# A nanobody on the helices of RecX

The surface this nanobody covers on the regulatory protein RecX, from Bacteroidota, is built mostly of helices, with short stretches of loop alongside. It mixes nonpolar side chains, such as leucine, isoleucine, methionine and proline, with polar and charged ones.

Target sequence: MTSTDTEEIMRNKAEIYCAAAERCLSDVTSKLIQWGASPEAMERILSHLLEERYLDEKRYAQAFVRDKYRFNGWGRLKIAMALRQKGIPNEPIDAGLNEIDEREYRQTLKALLQRKRKTVKGKTAYEQNGKLIRLALGKGYEMNEILRVLKQPTDEDSLE

Starting nanobody: QVQLVESGGGLVQAGGSLRLSCAASGFTLSDYAVAWFRRAPGKEREFVAAINADGDITFYTDSVKGRFTISRDHAKNTVSLQMNSLRPEDTAVYYCAATRGNFILVFEDRYDYWGQGTRVTVSA

Backbone model:
Amino acid sequence: MTSTDTEEIMRNKAEIYCAAAERCLSDVTSKLIQWGASPEAMERILSHLLEERYLDEKRYAQAFVRDKYRFNGWGRLKIAMALRQKGIPNEPIDAGLNEIDEREYRQTLKALLQRKRKTVKGKTAYEQNGKLIRLALGKGYEMNEILRVLKQPTDEDSLE
Amino acid sequence: QVQLVESGGGLVQAGGSLRLSCAASGFTLSDYAVAWFRRAPGKEREFVAAINADGDITFYTDSVKGRFTISRDHAKNTVSLQMNSLRPEDTAVYYCAATRGNFILVFEDRYDYWGQGTRVTVSA
């Protein structure tokens, strides 16, 4: 079995792989497949990495959430969908999303909308706001958050 | 309603072939990772094969490599397991399982939807 590493060697390689960057369970599964692990060996190695906290799905989700909303401008809905695509369970996803600072999140959304308002075409403010809503929904922001930001004093505000 | 139904099980002589099918109703398998598990008499359920949502990554337990092929048919909304060169030790109830996402995982508890199983018996 010259193409297959022993379980101990693969476990050590997986530990090194996890130390180099935050990894999710499916990332390591793909590597173990590439290295020729049997399903039984894979199950033992992945369980070990979780038990020893080389892998931590909450920690992974936290890092992913921070990266995507701070650097990619994604709203929570898009972030959650991407994490589900990686096989992360809902509980770690929700925990990561719940750590977002609401003020910072709204400021990020506000900055996005202010920047895009400069380029959006429309005959009325109402038409322009409709286009901005569609754009923000596409980035994964919740409708209630979008509407809250669009009602801030620079847009309209009314004390009504 | 999400539902998985296996078909294609039965009695076959050693060396023979069977093709198992896993059909989904109420949802589209194209967004789902799919795996086959089996439970032989007196044993715990074990991983057999998996395919990711895109269909470009497959994974097999060692005892079935080269004999079993997992594949997807998006038009029919099915995943199949072609089982060739069957042996008596392949005798088991075979289960199809699915969960949303584009990955492969071997842990049973990560699969949200399960079929009820189809029995395969391989006689000497």
């Amino acid at each position: 079995m010259t193409s297959t590493d022993t379980e101990e060697i693969m476990r050590n390689k997986a530990e090194i792989y996890c130390a180099a960057a935050e990894r999710c369970l499916s990332d390591v599964t793909s590597k173990l497949i590439q290295w020729g692990a049997s399903p039984e060996a894979m199950e033992r190695i992945l369980s070990h990495l979780l038990e020893e906290r080389y892998l931590d799905e909450k920690r992974y989700a936290q890092a992913f959430v921070r990266d995507k909303y701070r650097f990619n401008g994604w709203g929570r809905l898009k972030i959650a969908m991407a994490l589900r695509q990686k096989g992360i369970p809902n509980e770690p996803i929700d925990a990561g999303l719940n750590e977002i600072d609401e003020r910072e999140y709204r400021q990020t959304l506000k900055a996005l909308l202010q920047r895009k308002r400069k380029t959006v075409k429309g005959k009325t403010a109402y038409e322009q706001n409709g286009k901005l809503i569609r754009l923000a929904l596409g980035k994964g922001y919740e409708m209630n958050e979008i509407l809250r930001v669009l009602k801030q004093p620079t847009d309209e505000d009314s004390l009504e | 309603q999400v539902q998985l139904v296996e078909s294609g099980g039965g009695l076959v002589q050693a060396g023979g072939s069977l093709r198992l099918s896993c059909a989904a109703s109420g949802f589209t398998l194209s967004d789902y990772a799919v795996a086959w598990f089996r439970r032989a008499p007196g044993k715990e359920r074990e991983f057999v094969a998996a395919i990711n949502a895109d269909g470009d990554i497959t994974f097999y337990t060692d005892s079935v490599k080269g004999r079993f092929t997992i594949s997807r048919d998006h038009a029919k909304n099915t995943v199949s397991l072609q089982m060739n060169s069957l042996r008596p030790e392949d005798t088991a109830v075979y289960y199809c399982a699915a969960t949303r996402g584009n990955f492969i995982l071997v842990f049973e508890d990560r699969y949200d939807y399960w079929g009820q199983g189809t029995r395969v018996t391989v006689s000497a």

All structures and binding effects described here come from a computer model's assessment of the interface, not from measurement. Residues are numbered sequentially along each chain, without an antibody numbering scheme.

At the start, the nanobody's third binding loop, CDR3, supplies most of the contacts, while its CDR2 residue Phe59 and framework residue Phe47 rest near the target's Pro39. Each design below makes one replacement in the nanobody and is compared with the working design, the best-ranked variant up to that point.

## CDR3 along the target helix from Leu25 to Ile33

Changing Phe103 to Leu leaves predicted binding essentially unchanged. The phenylalanine lies against the target's Ser26, Gln85, Lys86 and Gly87. Leucine keeps Ser26 and Gly87 and picks up Leu25, with some contacts shifting elsewhere, so an aromatic ring seems dispensable here. A tie does not displace the working design, and Phe103 stays.

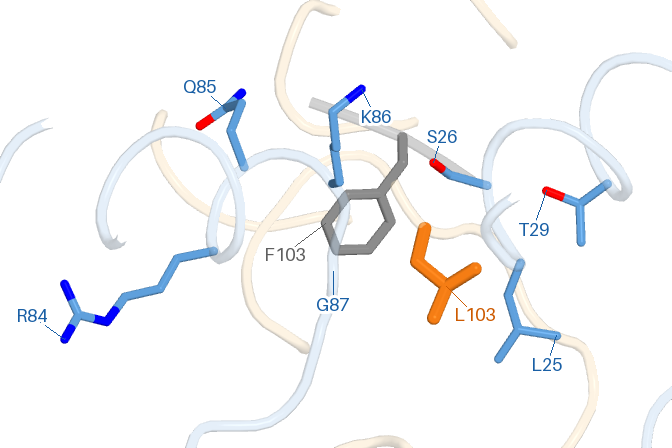
Phe103 to Leu, with the old side chain in gray, the new one in orange and target residues, including Leu25, Ser26 and Gly87, in blue. Throughout, dashed lines are the polar contacts of just the one model drawn; the text follows the consensus of the predictions, so the two can differ.

The design with Phe103 to His also scores about level with the start. Histidine touches only the target's Ser26 and Lys86, yet the smaller, more polar ring carries no evident cost. It is not adopted.

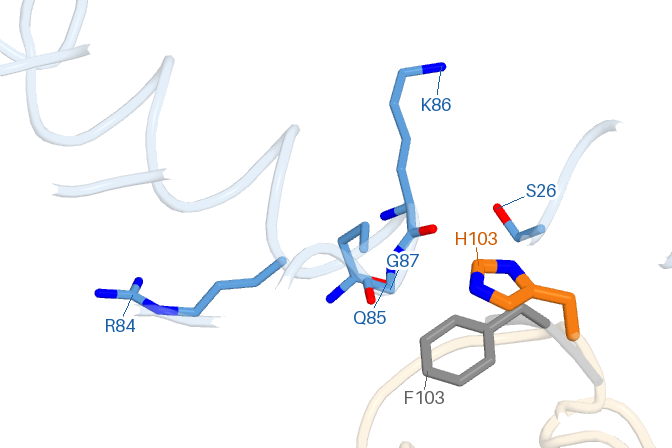
Phe103 to His beside the target's Ser26, Gln85 and Lys86.

With Leu105 to Arg, predicted affinity decreases sharply, and leucine is retained. Leu105 only grazes the target's Leu25, Ser26 and Thr29, while the arginine variant cannot be placed reliably on RecX. A long, charged side chain may be hard to accommodate here, but there is no trustworthy structure to confirm that.

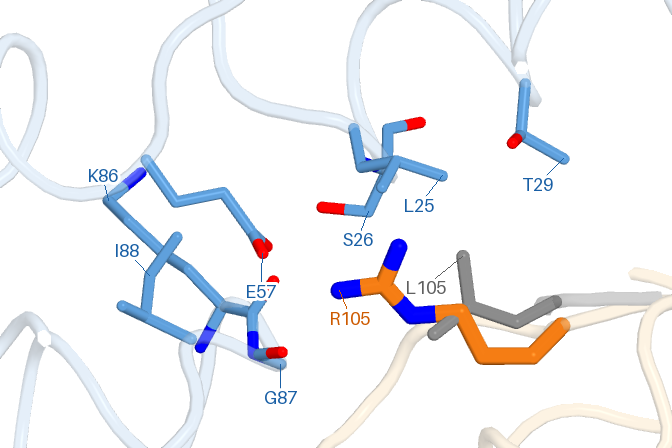
Leu105 to Arg, laid onto the earlier design's pose, near the target's Leu25, Ser26 and Thr29.

Ile104 to Thr gives a poorer predicted binder and is set aside. Isoleucine sits against the target's Ile33, whereas threonine merely brushes Ile33 and Thr29. The nanobody's Leu105 gains contact with Thr29, but its Phe103 lets go of the target's Ser26 and Gln85. A shorter side chain bearing a hydroxyl is probably a worse partner for nonpolar Ile33.

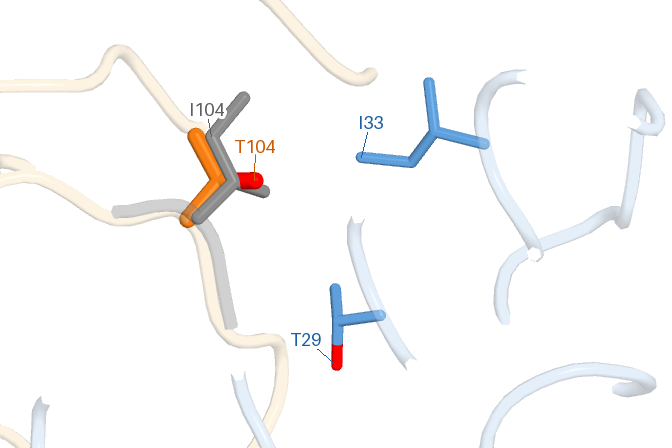
Ile104 to Thr with the target's Thr29 and Ile33.

## CDR3 beside the target's Arg84 and Gln85

Predicted binding is reduced by Asn102 to Tyr, so asparagine stays. The hydrogen bond between this residue's backbone and that of the target's Gln85 survives, but a further hydrogen bond to Gln85 gives way to packing. The nanobody's Phe103 also loses the target's Gln85 and Gly87, and its Ile104 loses Ile33, suggesting that the bulky ring unsettles its neighbours.

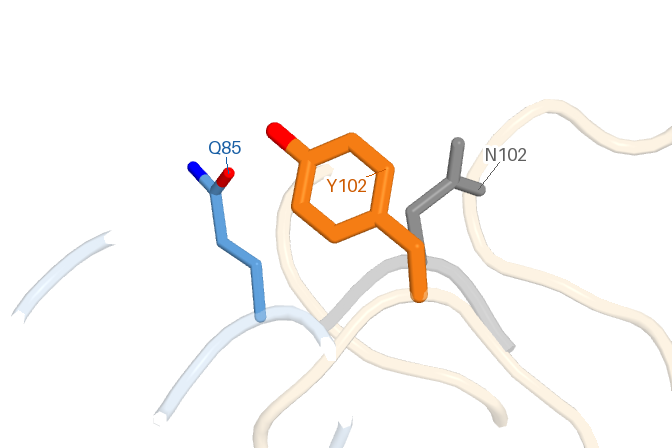
Asn102 to Tyr next to the target's Gln85.

Arg100 to Phe is predicted to stabilize the complex. The arginine hardly reaches the target's Arg84, a residue of the same charge, while phenylalanine settles against Met81, Arg84 and Gln85. The gain plausibly comes from removing repulsion and covering the methionine and the hydrocarbon stems of the two polar side chains. Although the nanobody's Phe103 gives up its contact with Gln85, this variant becomes the working design.

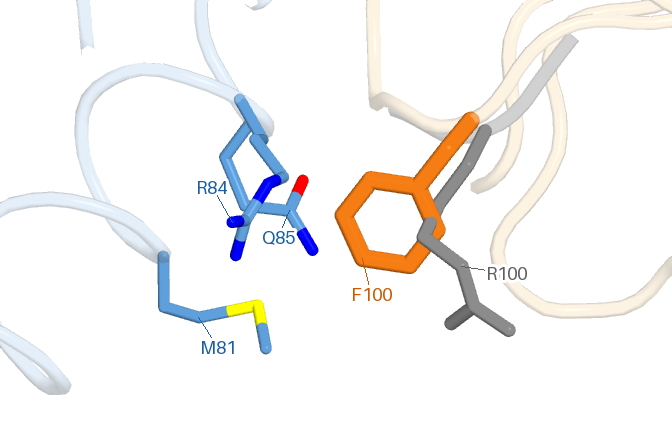
Arg100 to Phe with the target's Met81, Arg84 and Gln85.

On that background, Gly101 to Tyr scores below the working design and is dropped. Glycine makes only glancing contact with the target's Arg84 and Gln85. Tyrosine presses on Gln85 and Gly87, but the nanobody's Asn102 loses its backbone hydrogen bonds to Gln85, and Phe100 loses its packing there. Farther off, the nanobody's Phe59 meets the target's Ser38, and its Thr61 bonds to the target's Glu40, which also ends up near the like-charged nanobody Asp62. Glycine's small size or flexibility may be what lets the loop backbone approach Gln85.

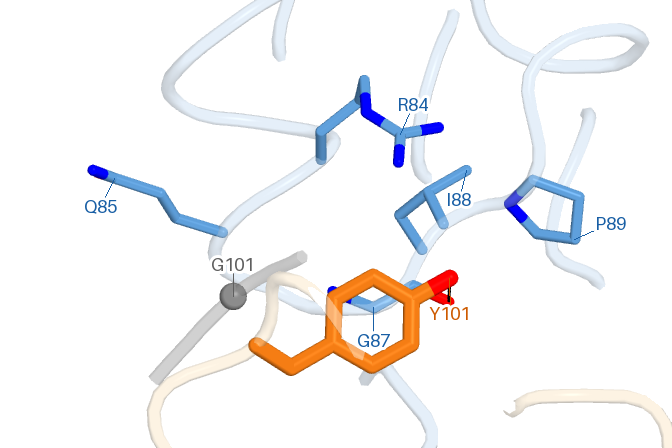
Gly101 to Tyr near the target's Arg84, Gln85 and Gly87.

## CDR3 and CDR2 around the target's Ser26 and Ile33

Predicted affinity increases with Ile104 to Phe. Both side chains lean on the target's Ile33, while the nanobody loses a hydrogen bond from Asn102 to the target's Gln85 and the contact of Phe103 with Gly87. The contacts alone therefore do not explain the gain. A larger nonpolar face may cover Ile33 better, which would also fit the poorer result with threonine. The working design now carries Phe100 and Phe104.

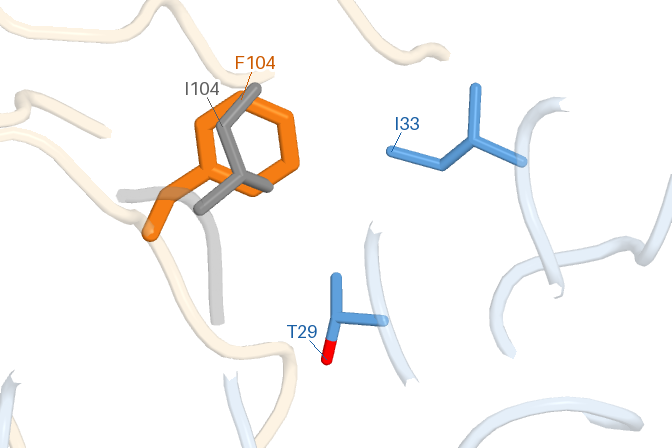
Ile104 to Phe beside the target's Thr29 and Ile33.

Phe103 to Tyr makes no appreciable difference to predicted binding and is not kept. In the working design, Phe103 touches the target's Ser26 and Lys86. Tyrosine holds only Ser26, and its hydroxyl finds no steady hydrogen-bond partner on the target.

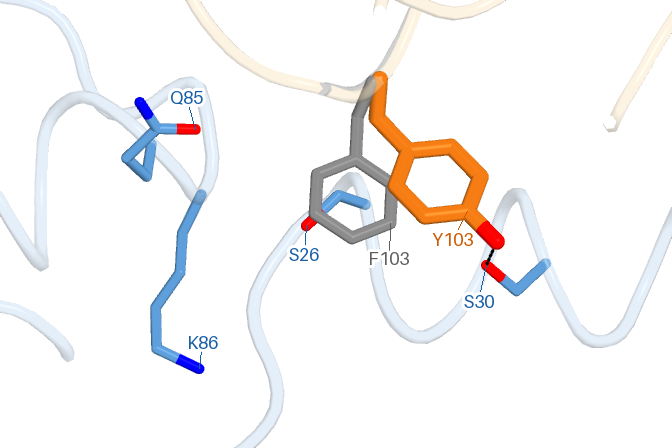
Phe103 to Tyr with the target's Ser26, Ser30, Gln85 and Lys86.

Phe103 to Gly yields a far poorer predicted binder, so phenylalanine remains. Packing against the target's Ser26 and Lys86 disappears, leaving a faint touch on Gln85. Since leucine, histidine and tyrosine are all tolerated, the position appears to need some bulk more than any particular chemistry. Glycine may also leave the loop too flexible.

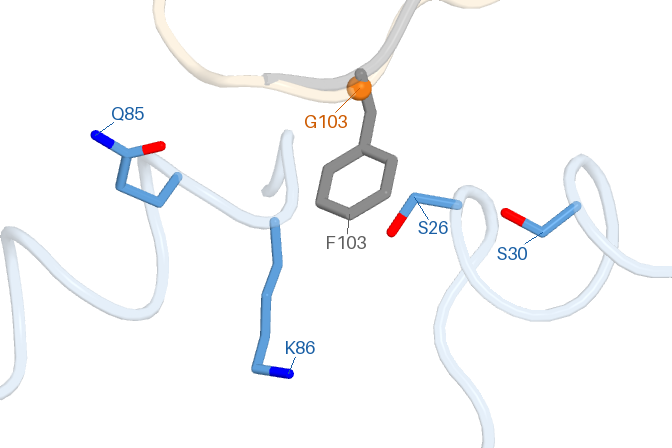
Phe103 to Gly near the target's Ser26, Ser30, Gln85 and Lys86.

In CDR2, Ile57 to Leu scores about the same as the working design. Leucine turns a marginal contact with the target's Ile33 into real packing, while the nanobody's Phe100 slips off the target's Gln85. Exchanging these similar nonpolar side chains brings no net benefit, and Ile57 stays.

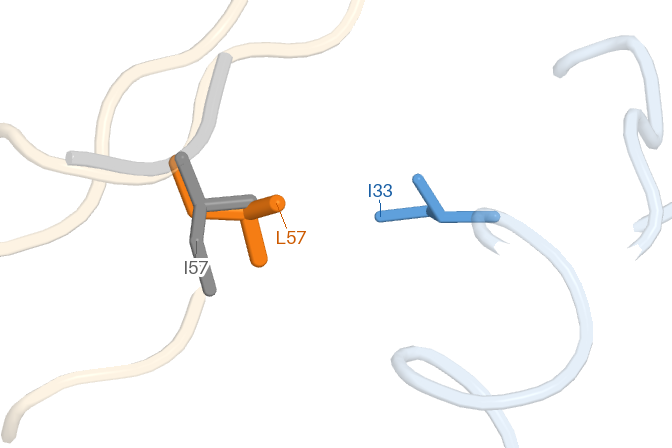
Ile57 to Leu next to the target's Ile33.

Predicted affinity holds roughly steady with Phe59 to Val. The ring spans the target's Ile33, Ala37, Pro39 and Met42, whereas valine reaches just Pro39 and Met42. The nanobody's Ile57 now rests on Ile33, perhaps making up for the loss. The working design keeps Phe59.

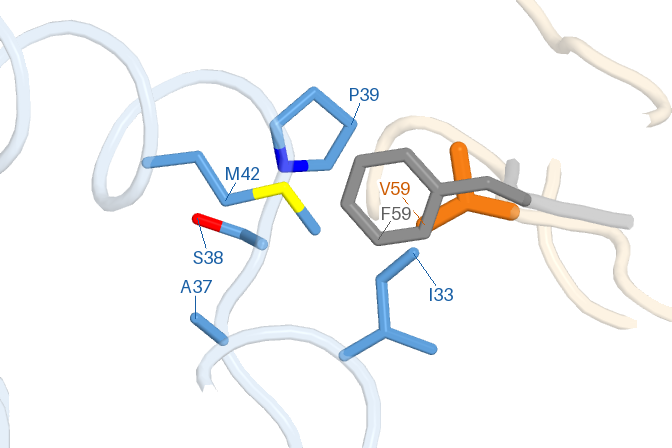
Phe59 to Val with the target's Ile33, Ala37, Pro39 and Met42.

## The target surface from Ile33 to Glu57, and the edge of CDR2

Phe107 to Leu is predicted to destabilize the complex severely and is rejected. Both residues lie against the target's Glu43 and Leu46, so the contact partners offer no explanation. The broad, flat ring may fill this site in a way that leucine cannot. The same exchange is harmless at nanobody position 103, which shows how much a replacement depends on its surroundings.

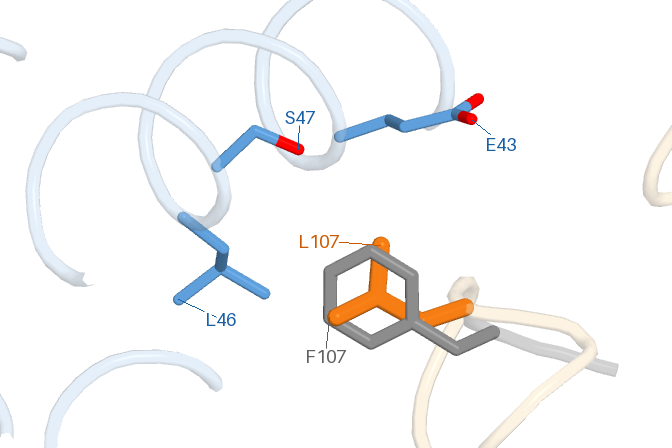
Phe107 to Leu beside the target's Glu43, Leu46 and Ser47.

Arg110 to Asn scores far below the working design. The arginine forms a salt bridge with the target's Glu57, and the variant has no dependable modelled position on RecX. Asparagine is shorter and neutral, so loss of that charge pair is the likely cause. Arg110 is retained.

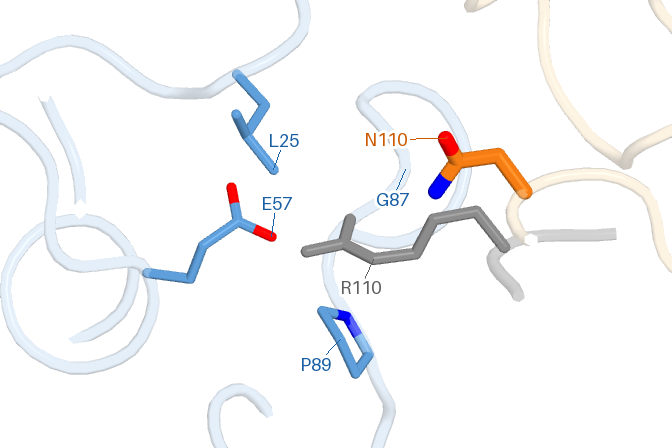
Arg110 to Asn with the target's Glu57, Gly87 and Pro89.

With Phe104 to Glu, predicted binding is greatly reduced, and Phe104 stays. The ring that covers the target's Ile33 is gone, and no reliable complex emerges. Burying a carboxylate against a nonpolar side chain is costly, a reading consistent with phenylalanine outranking isoleucine here and isoleucine outranking threonine.

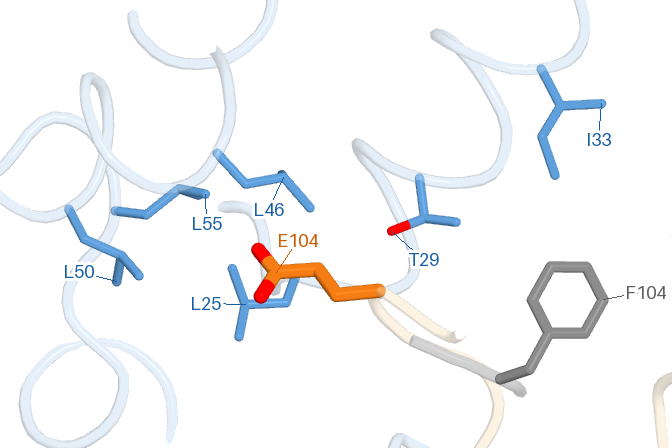
Phe104 to Glu, laid onto the earlier design's pose, near the target's Leu25, Thr29 and Ile33.

Asp56 to Ser, in CDR2, makes a better predicted binder. Neither residue has a lasting contact with RecX, so direct interactions do not account for the result. The nanobody's Phe103 does gain packing against the target's Thr29 and Ser30, and the effect may work indirectly, through loop position or the removal of a negative charge. Ser56 joins Phe100 and Phe104 in the working design.

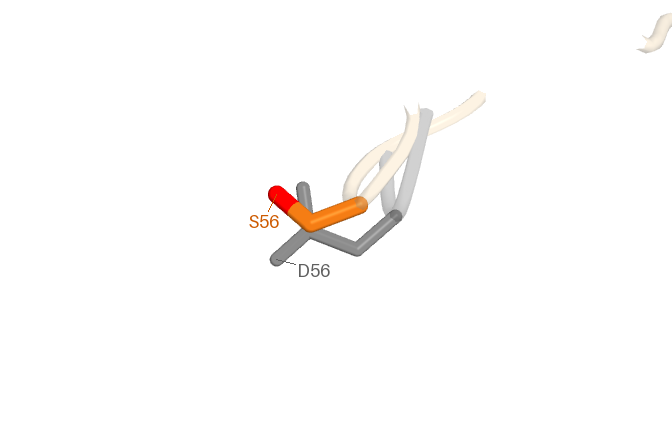
Asp56 to Ser, with no target residue near enough to be drawn.

Predicted affinity decreases steeply with Phe107 to His, which is not carried forward. Histidine still lies against the target's Glu43 and even hydrogen-bonds to it, but it loses Leu46. Elsewhere, the nanobody's Phe103 trades the target's Ser30 for Lys86, and its Glu46 moves away from the like-charged target Glu40. Taken with the leucine result, this suggests that position 107 needs both size and nonpolar character, and that a hydrogen bond is no substitute.

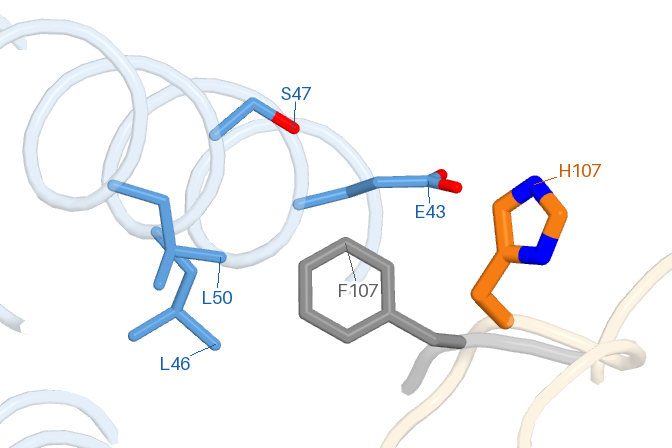
Phe107 to His with the target's Glu43, Leu46, Ser47 and Leu50.

Arg110 to Asn, now made with Ser56 present, again gives a much poorer predicted binder. Here the arginine pairs with the target's Glu57, hydrogen-bonds to the backbone of Gly87 and lies along Pro89. The asparagine variant once more cannot be positioned with confidence. Arginine stays, its charge and reach apparently important in both backgrounds.

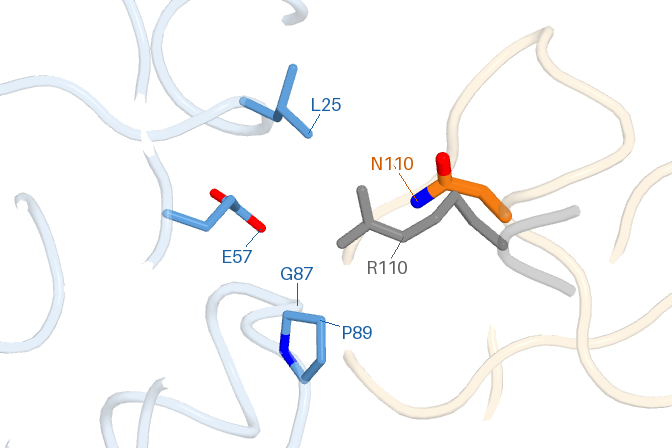
Arg110 to Asn near the target's Leu25, Glu57, Gly87 and Pro89.

## The whole interface

The best-ranked design combines Asp56 to Ser, Arg100 to Phe and Ile104 to Phe. It is a far better predicted binder than the start, and its interface is modelled with confidence.

Final nanobody: QVQLVESGGGLVQAGGSLRLSCAASGFTLSDYAVAWFRRAPGKEREFVAAINADGSITFYTDSVKGRFTISRDHAKNTVSLQMNSLRPEDTAVYYCAATFGNFFLVFEDRYDYWGQGTRVTVSA

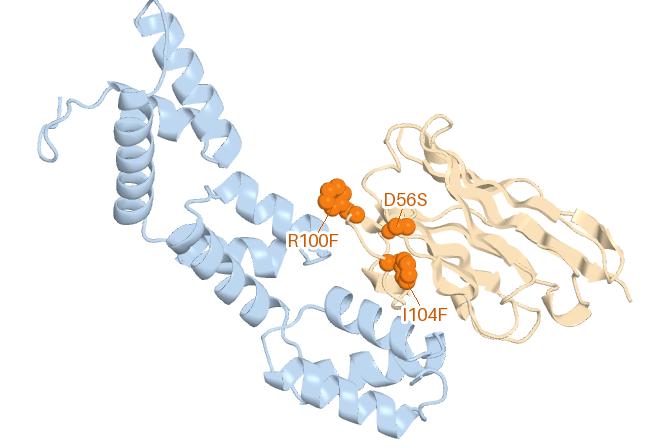
The whole final complex, with RecX in pale blue, the nanobody in pale orange and its changed side chains, Ser56, Phe100 and Phe104, as orange spheres.

On this surface of RecX, the predictions favor a CDR3 with large nonpolar rings in three places: Phe100 against the target's Met81, Arg84 and Gln85, Phe104 against its Thr29 and Ile33, and Phe107 against its Glu43 and Leu46. They also favor a long, positive Arg110 facing the target's Glu57, and keeping Gly101 and Asn102 where the loop backbone bonds to the target's Gln85.

Other nanobody positions allow more freedom. Position 103 needs a substantial side chain but accepts several kinds, 57 tolerates leucine and 59 tolerates valine, while 56 does better with serine than with aspartate.

The replacements to avoid, by these predictions, are polar or acidic residues at 104, arginine at 105, tyrosine at 101 or 102, glycine at 103, leucine or histidine at 107, and asparagine at 110.